# Side-chain changes in a nanobody designed against a SnoaL-like protein

The target is a SnoaL-like domain-containing protein. Its site combines a helical face, a short loop and a neighbouring strand, with charged residues surrounding small nonpolar patches.

Target sequence: MPNPPHGVRSTVQERRDFAEAYFAAAKSPDREQYLSLFHETAVVHDEGRSHEGLAGVRRWRDAVPPVRYRLREVTGPPAALRALAEVAGDFPGSPVTLCFTFERDEQGRITRLDITP

Starting nanobody (VHH) sequence: EVQLVESGGGVVQPGGSLRLSCAASGFTFSSYSLYWYRQAAGIERELIASIITGGVTFYVDSVKGRFTISRDNSENTMYLQMNSLRAEDTGLYYCAAENLFSLSPDDDYWGQGTLVTVSS

Folding the sequences together gives this model.
Amino acid sequence: MPNPPHGVRSTVQERRDFAEAYFAAAKSPDREQYLSLFHETAVVHDEGRSHEGLAGVRRWRDAVPPVRYRLREVTGPPAALRALAEVAGDFPGSPVTLCFTFERDEQGRITRLDITP
Amino acid sequence: EVQLVESGGGVVQPGGSLRLSCAASGFTFSSYSLYWYRQAAGIERELIASIITGGVTFYVDSVKGRFTISRDNSENTMYLQMNSLRAEDTGLYYCAAENLFSLSPDDDYWGQGTLVTVSS
Repeated sequence: MPNPPHGVRSTVQERRDFAEAYFAAAKSPDREQYLSLFHETAVVHDEGRSHEGLAGVRRWRDAVPPVRYRLREVTGPPAALRALAEVAGDFPGSPVTLCFTFERDEQGRITRLDITP
Repeated sequence: EVQLVESGGGVVQPGGSLRLSCAASGFTFSSYSLYWYRQAAGIERELIASIITGGVTFYVDSVKGRFTISRDNSENTMYLQMNSLRAEDTGLYYCAAENLFSLSPDDDYWGQGTLVTVSS
């Protein structure tokens, strides 16, 4: 088959590639590799609180207990992805479906992550 | 029926090497992220390495630089090359598979484990 035109990629493939990398890193205990997905000034908003910069994101992530993810849906353009994910773990009310909204710069680094019900 | 079968475990001296294999059947192997876990006696099973469908790998700090995870989708097999083995690497090594995007039933698929003993 001929090679696809240079620079043409499916939006579905781009969303799938990013989502897989994010949630695999989130499941992994490799904190440095998880943080490498984020811009140095990134903000994570979770449970009504904001966690700023790599130090804030690290502290927030260190406090998250081990969980499992199942993706239900990934939508949106590369710069503003939305993932609906079922999150399961050893906590009351598990499993729960949460919406992960990602803002990303031109290099694909996360500049803002909002996690909401 | 889904099966994951580990092999390659054994007894080795500190500083030695082993290569573990995880042969898979019963599912579309290339669509699954793959994982190695280990369990030492009296300790909860821990994730030590993973390789996603796109080939990106993740490792815990205790094995970085010593262990290498890989996959061969044409052979439906995942591998763990373990170098510079230490006594604390002793344990049962399990492979697991997960399709993050599937609405497939239930939990990750698991093998039964292969024993690695590093004795001085």

Numbering is sequential along each chain and follows no antibody scheme. All structures and effects reported here are computed predictions rather than measurements.

In the starting model, binder CDR2 lies across target E20, A21, A24 and A25, while CDR3 reaches the target strand at Y69 to L71. Binder framework residues meet the target loop at P29 and D30. This design is the first lead.

## 1. I52E

Predicted binding after I52E is weaker. In the current lead, I52 of CDR2 rests against target E20 and A21, whereas the mutant cannot be placed reliably. Glutamate probably suffers from bringing a negative charge close to target E20.

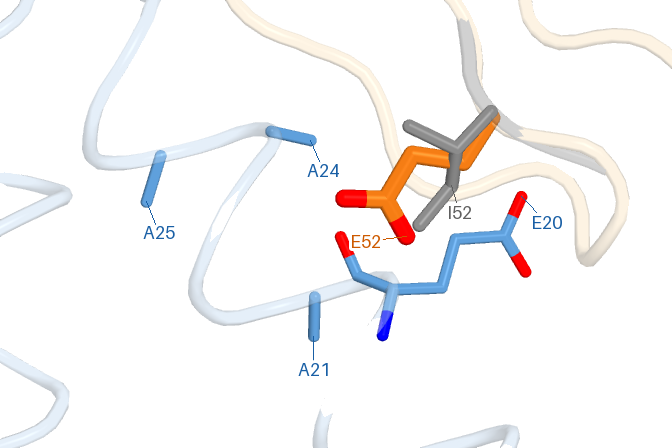
I52E is laid onto the earlier pose near target E20, A21, A24 and A25, with the old side chain gray, the new one orange and target residues blue. Dashes in these pictures mark polar contacts in a single prediction; only those that persist from model to model count as bonds in the text.

## 2. G54R

G54R produces much tighter predicted binding. Glycine at this CDR2 position only grazes target E20, but arginine lies against target D17 and forms salt bridges with D17 and E20. Its long, positive side chain appears well matched to this acidic stretch of helix. The mutant becomes the current lead.

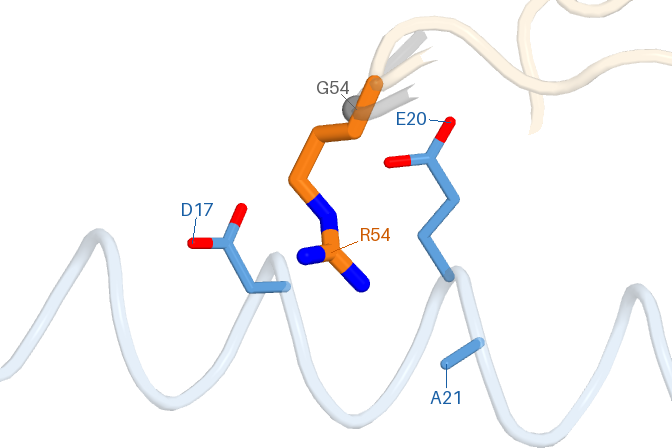
G54R is shown with target D17, E20 and A21.

## 3. I52T

According to the prediction, I52T makes the binder worse at holding the target. Threonine touches target E20 as isoleucine does, although binder L47 loses its contact with target K27. The local contacts do not explain the decline, and I52 stays.

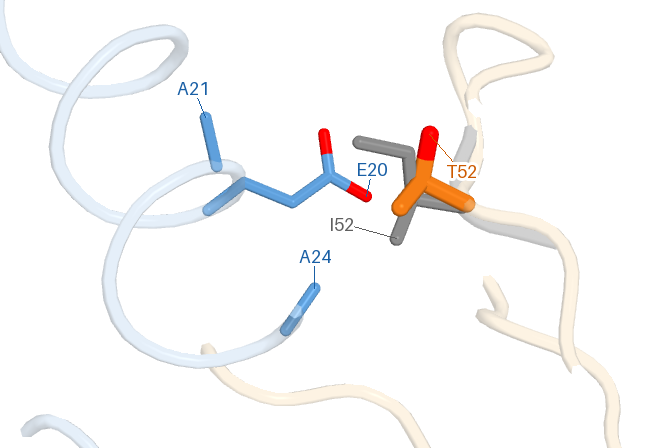
I52T is shown with target E20, A21 and A24.

## 4. T57L

Compared with the current lead, the binder carrying T57L shows a large loss of predicted affinity. T57 in CDR2 makes a backbone hydrogen bond to target Q33, and the mutant has no dependable binding mode. Leucine could offer the same backbone atoms, so that bond alone does not explain the result.

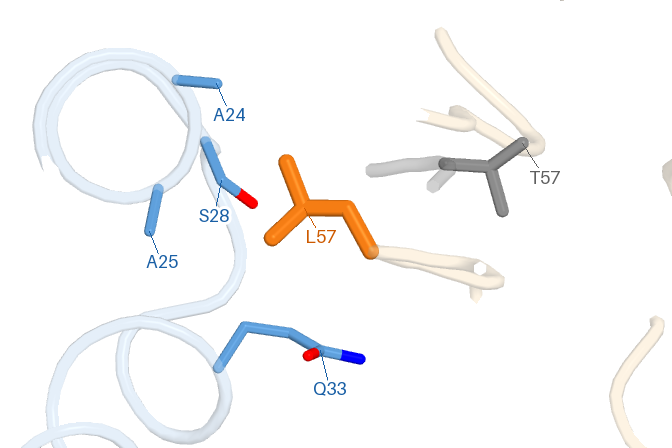
T57L is shown with target A24, A25, S28 and Q33.

## 5. T53H

Modelled binding after T53H is much weaker. T53 in CDR2 sits against target E20 and hydrogen-bonds to it through both backbone and side chain. The mutant's placement is uncertain, plausibly because a bulky ring cannot reproduce the geometry of threonine's short hydroxyl-bearing side chain.

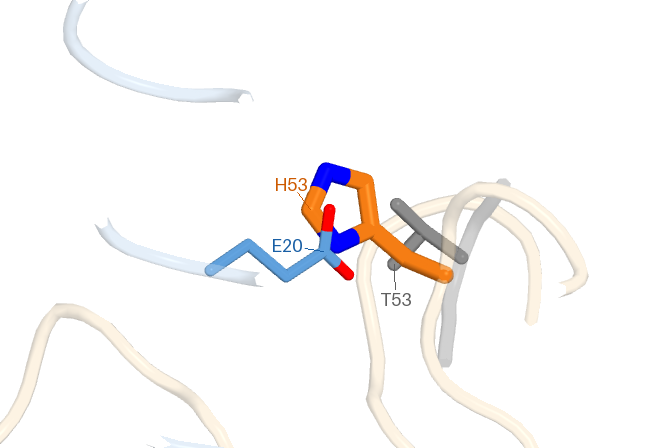
T53H is laid onto the earlier pose beside target E20.

## 6. F101L

What F101L produces is much weaker predicted binding. F101 in CDR3 nestles among target R16, E20 and L71, spanning helix and strand. With leucine, the model finds no convincing arrangement, suggesting that this space needs a broader side chain.

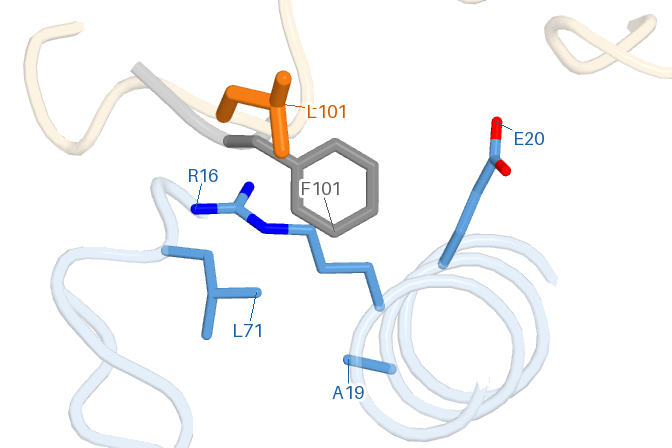
F101L is laid onto the earlier pose near target R16, A19, E20 and L71.

## 7. E98D+F101Y

The prediction is that E98D+F101Y makes the binder much worse at holding the target. The binder adopts a different pose, in which the shorter D98 of CDR3 touches target K27 without the salt bridge that E98 makes. Y101 keeps contact with target E20 and L71 and adds a hydrogen bond to E20, but leaves target R16. Either change could be responsible.

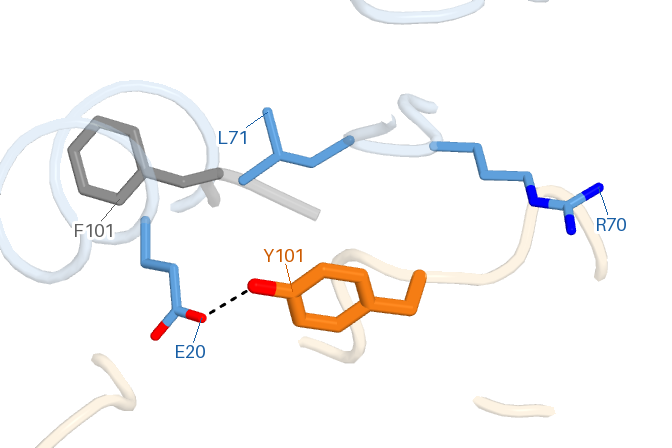
F101Y is shown with target E20, R70 and L71, the old binder laid onto the new pose.

## 8. L103F+D108S

Relative to the current lead, L103F+D108S shows a large loss of computed affinity. In the lead's CDR3, L103 leans on target R72 and D108 forms a salt bridge with target R70. The mutant cannot be positioned with confidence. The lost charge, the added bulk or both may account for this.

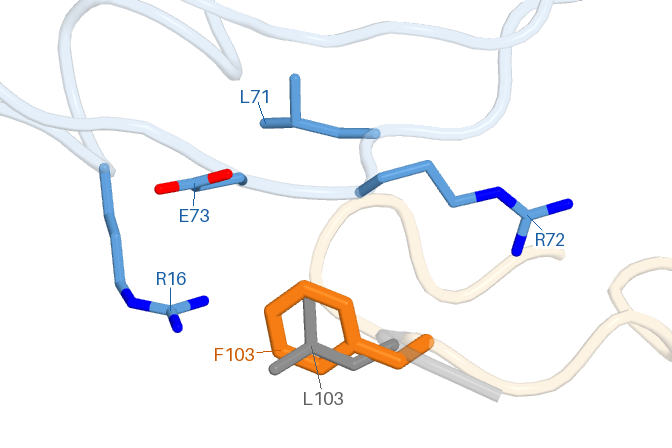
L103F is laid onto the earlier pose near target R16, L71, R72 and E73.

## 9. R54N+F58T

Binding after R54N+F58T is predicted to be weaker. Neutral N54 gives up the salt bridges to target D17 and E20 and makes no consistent contact. F58 in CDR2 covers target A24, A25, S28 and Q33, of which threonine retains only S28. Elsewhere, binder S33 gains a hydrogen bond to target E20, while binder L47 and L103 lose target K27 and R72, respectively. Both changes plausibly contribute.

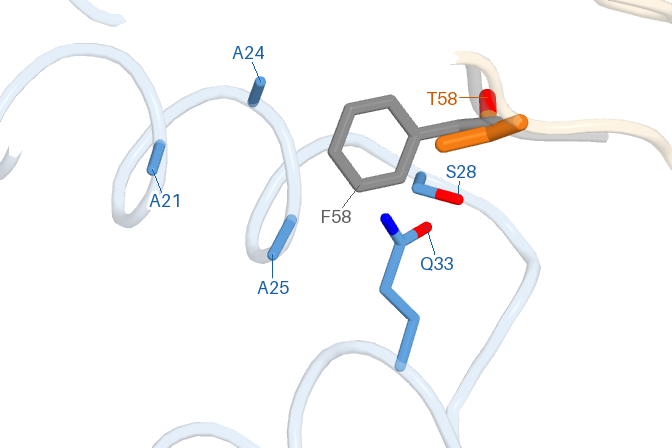
F58T is shown with target A21, A24, A25, S28 and Q33.

## 10. S33P+D107Y

S33P+D107Y produces much weaker modelled binding. In the current lead, S33 of CDR1 only brushes target E20, as D107 of CDR3 does target R70. Such marginal contacts do not explain why the mutant lacks a reliable pose. Proline may distort the backbone, or the lost negative charge may matter.

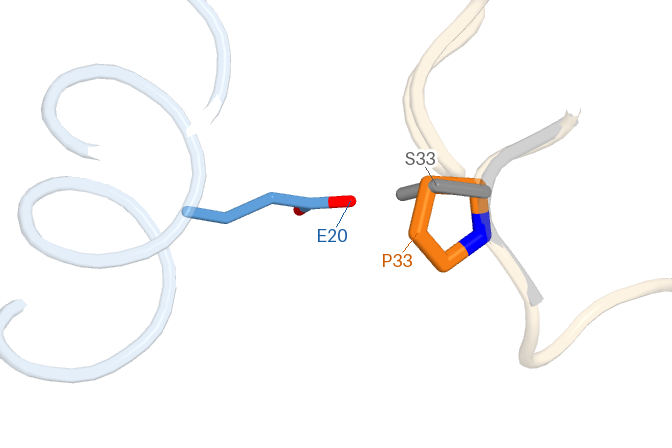
S33P is laid onto the earlier pose beside target E20.

## 11. F101A

According to the model, F101A leaves the binder much worse at holding the target. Alanine removes the ring that contacts target R16, E20 and L71, and no well-defined complex emerges. As with leucine, the likely cause is too little surface to fill the space.

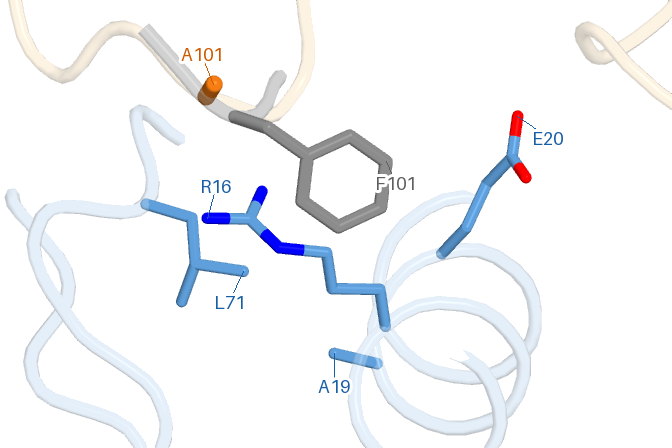
F101A is laid onto the earlier pose near target R16, A19, E20 and L71.

## 12. F58H

Against the current lead, the binder carrying F58H shows a large drop in expected affinity. Phenylalanine spreads over target A24, A25, S28 and Q33, whereas the mutant's position is unresolved. The smaller, more polar histidine ring probably suits the target's alanine methyl groups poorly.

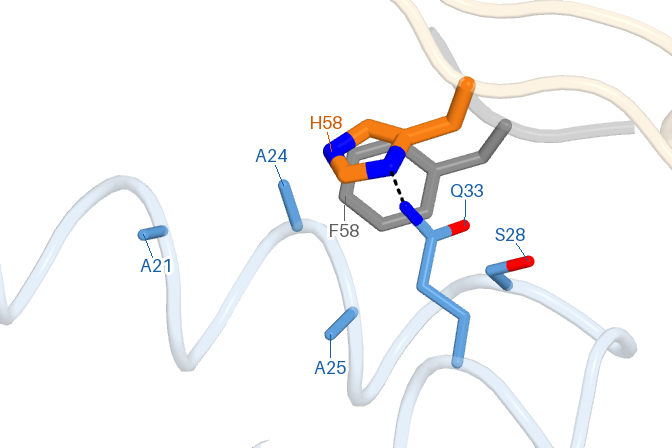
F58H is shown with target A21, A24, A25, S28 and Q33.

## 13. Y35E+F101W

Predicted binding after Y35E+F101W is much stronger. In CDR1, E35 replaces tyrosine's packing against target K27 with a salt bridge. W101 preserves the contacts with target R16, E20 and L71, extends to V74 and hydrogen-bonds to E20, consistent with a larger ring that carries an NH donor.

Elsewhere, binder Y59 gains a backbone hydrogen bond to target D30, and binder E98 settles against target K27. Binder L47 and I52 lose their packing with target K27 and E20, respectively, and binder T53 loses a hydrogen bond to E20. Neither change is tested alone, so the gain belongs to the pair. Both join G54R in the current lead.

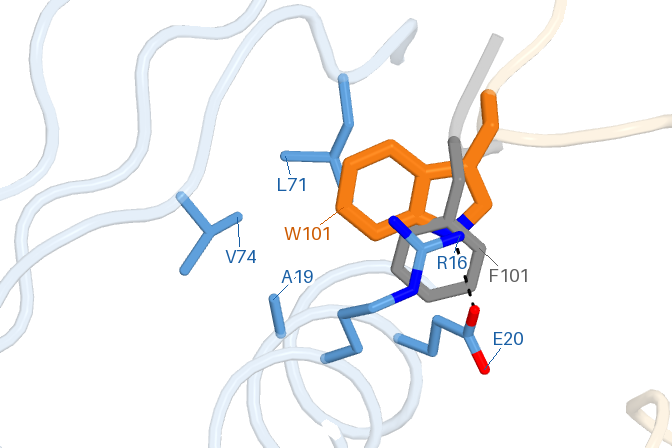
F101W is shown with target R16, A19, E20, L71 and V74.

## 14. S104D

S104D produces essentially unaltered predicted binding. Neither serine nor aspartate at this CDR3 position contacts the target consistently, which may be why the charge is tolerated. Binder T53 regains a hydrogen bond to target E20, but the change is not carried forward.

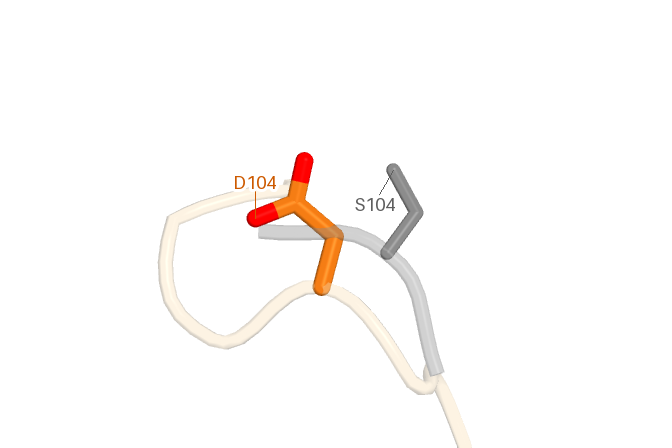
S104D is shown with no target residue close enough to be drawn.

## 15. S50N

In the prediction, S50N makes the binder much worse at holding the target. Serine at this CDR2 position skims target S28, and asparagine only skims target A24. Binder Y59 loses its backbone hydrogen bond to target D30 and binder E98 its packing against target K27, although binder T53 regains a hydrogen bond to target E20. The larger side chain may disturb how its neighbours sit.

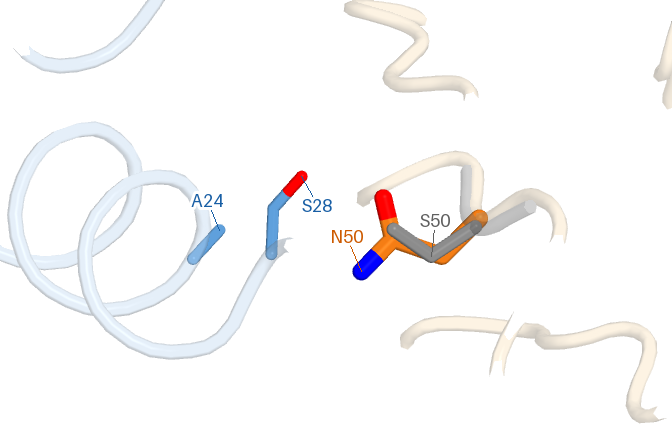
S50N is shown with target A24 and S28.

## 16. F58Y

Compared with the current lead, the binder carrying F58Y shows about the same predicted affinity. Both rings cover target A24, A25, S28, D30 and Q33, so the added hydroxyl appears to offer little. The lead keeps F58.

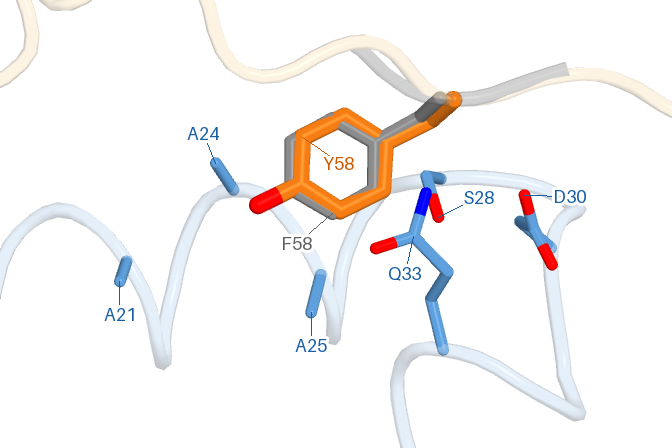
F58Y is shown with target A21, A24, A25, S28, D30 and Q33.

## 17. T57N

Computed binding after T57N is much weaker. The backbone hydrogen bond to target Q33 persists, but binder R54 loses its salt bridge to target D17. Together with T57L, this suggests that the β-branched threonine helps to shape CDR2.

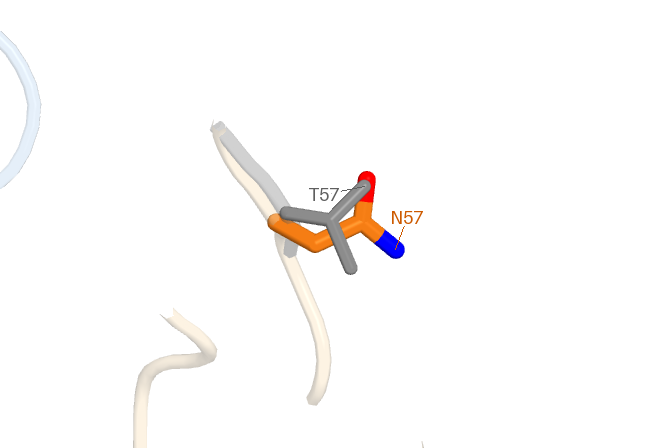
T57N is shown with no target residue close enough to be drawn.

## 18. R54M+E98G

What R54M+E98G produces is far weaker predicted binding. In the current lead, R54 forms salt bridges with target D17 and E20 and hydrogen-bonds to the D17 backbone, while binder E98 pairs with target K27 and R70. The mutant lacks both charges and has no trustworthy pose. Lost charge pairing is the likely cause, though each change's share is unknown.

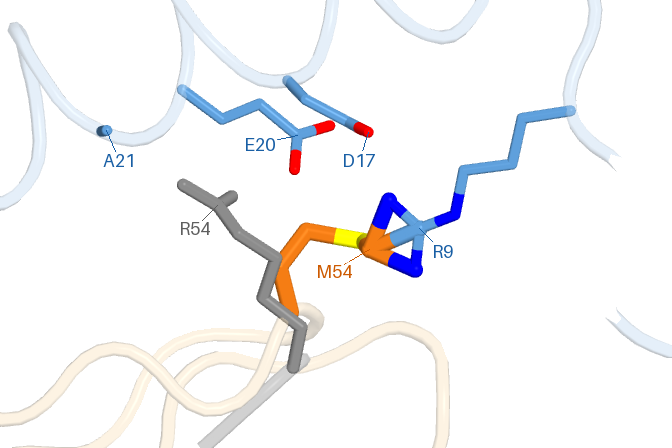
R54M is shown with target R9, D17, E20 and A21.

## Final design and target preferences

The best design is Y35E+G54R+F101W. Its interface is confidently modelled, and its predicted binding is much stronger than that of the starting nanobody.

Final sequence: EVQLVESGGGVVQPGGSLRLSCAASGFTFSSYSLEWYRQAAGIERELIASIITRGVTFYVDSVKGRFTISRDNSENTMYLQMNSLRAEDTGLYYCAAENLWSLSPDDDYWGQGTLVTVSS

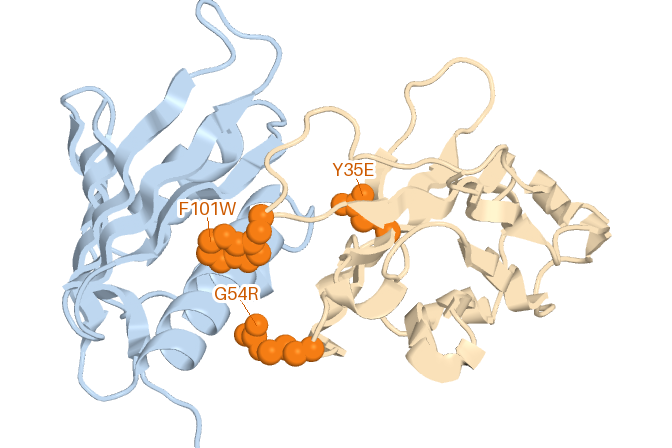
The final complex is shown with the target pale blue, the binder pale orange and the side chains changed by Y35E+G54R+F101W as orange spheres.

The predictions favor a binder that complements the site's charges: arginine at 54 for target D17 and E20, acidic residues at 35, 98 and 108 for the basic patch of target K27 and R70, and lysine at 64 for target D30. They also favor broad aromatic side chains, with phenylalanine or tyrosine at 58 over target A24 and A25, and tryptophan at 101, tested only alongside E35, between helix and strand. Binder L100 adds nonpolar packing and a backbone hydrogen bond to target L71, and binder L47 and V60 cover target P29, although these positions, like 64, are not varied.

The predictions disfavor smaller side chains at binder positions 58 and 101, combinations that strip the paired charges, and the replacements tried for S50, I52, T53 and T57, which may support CDR2 even where their direct contacts are modest.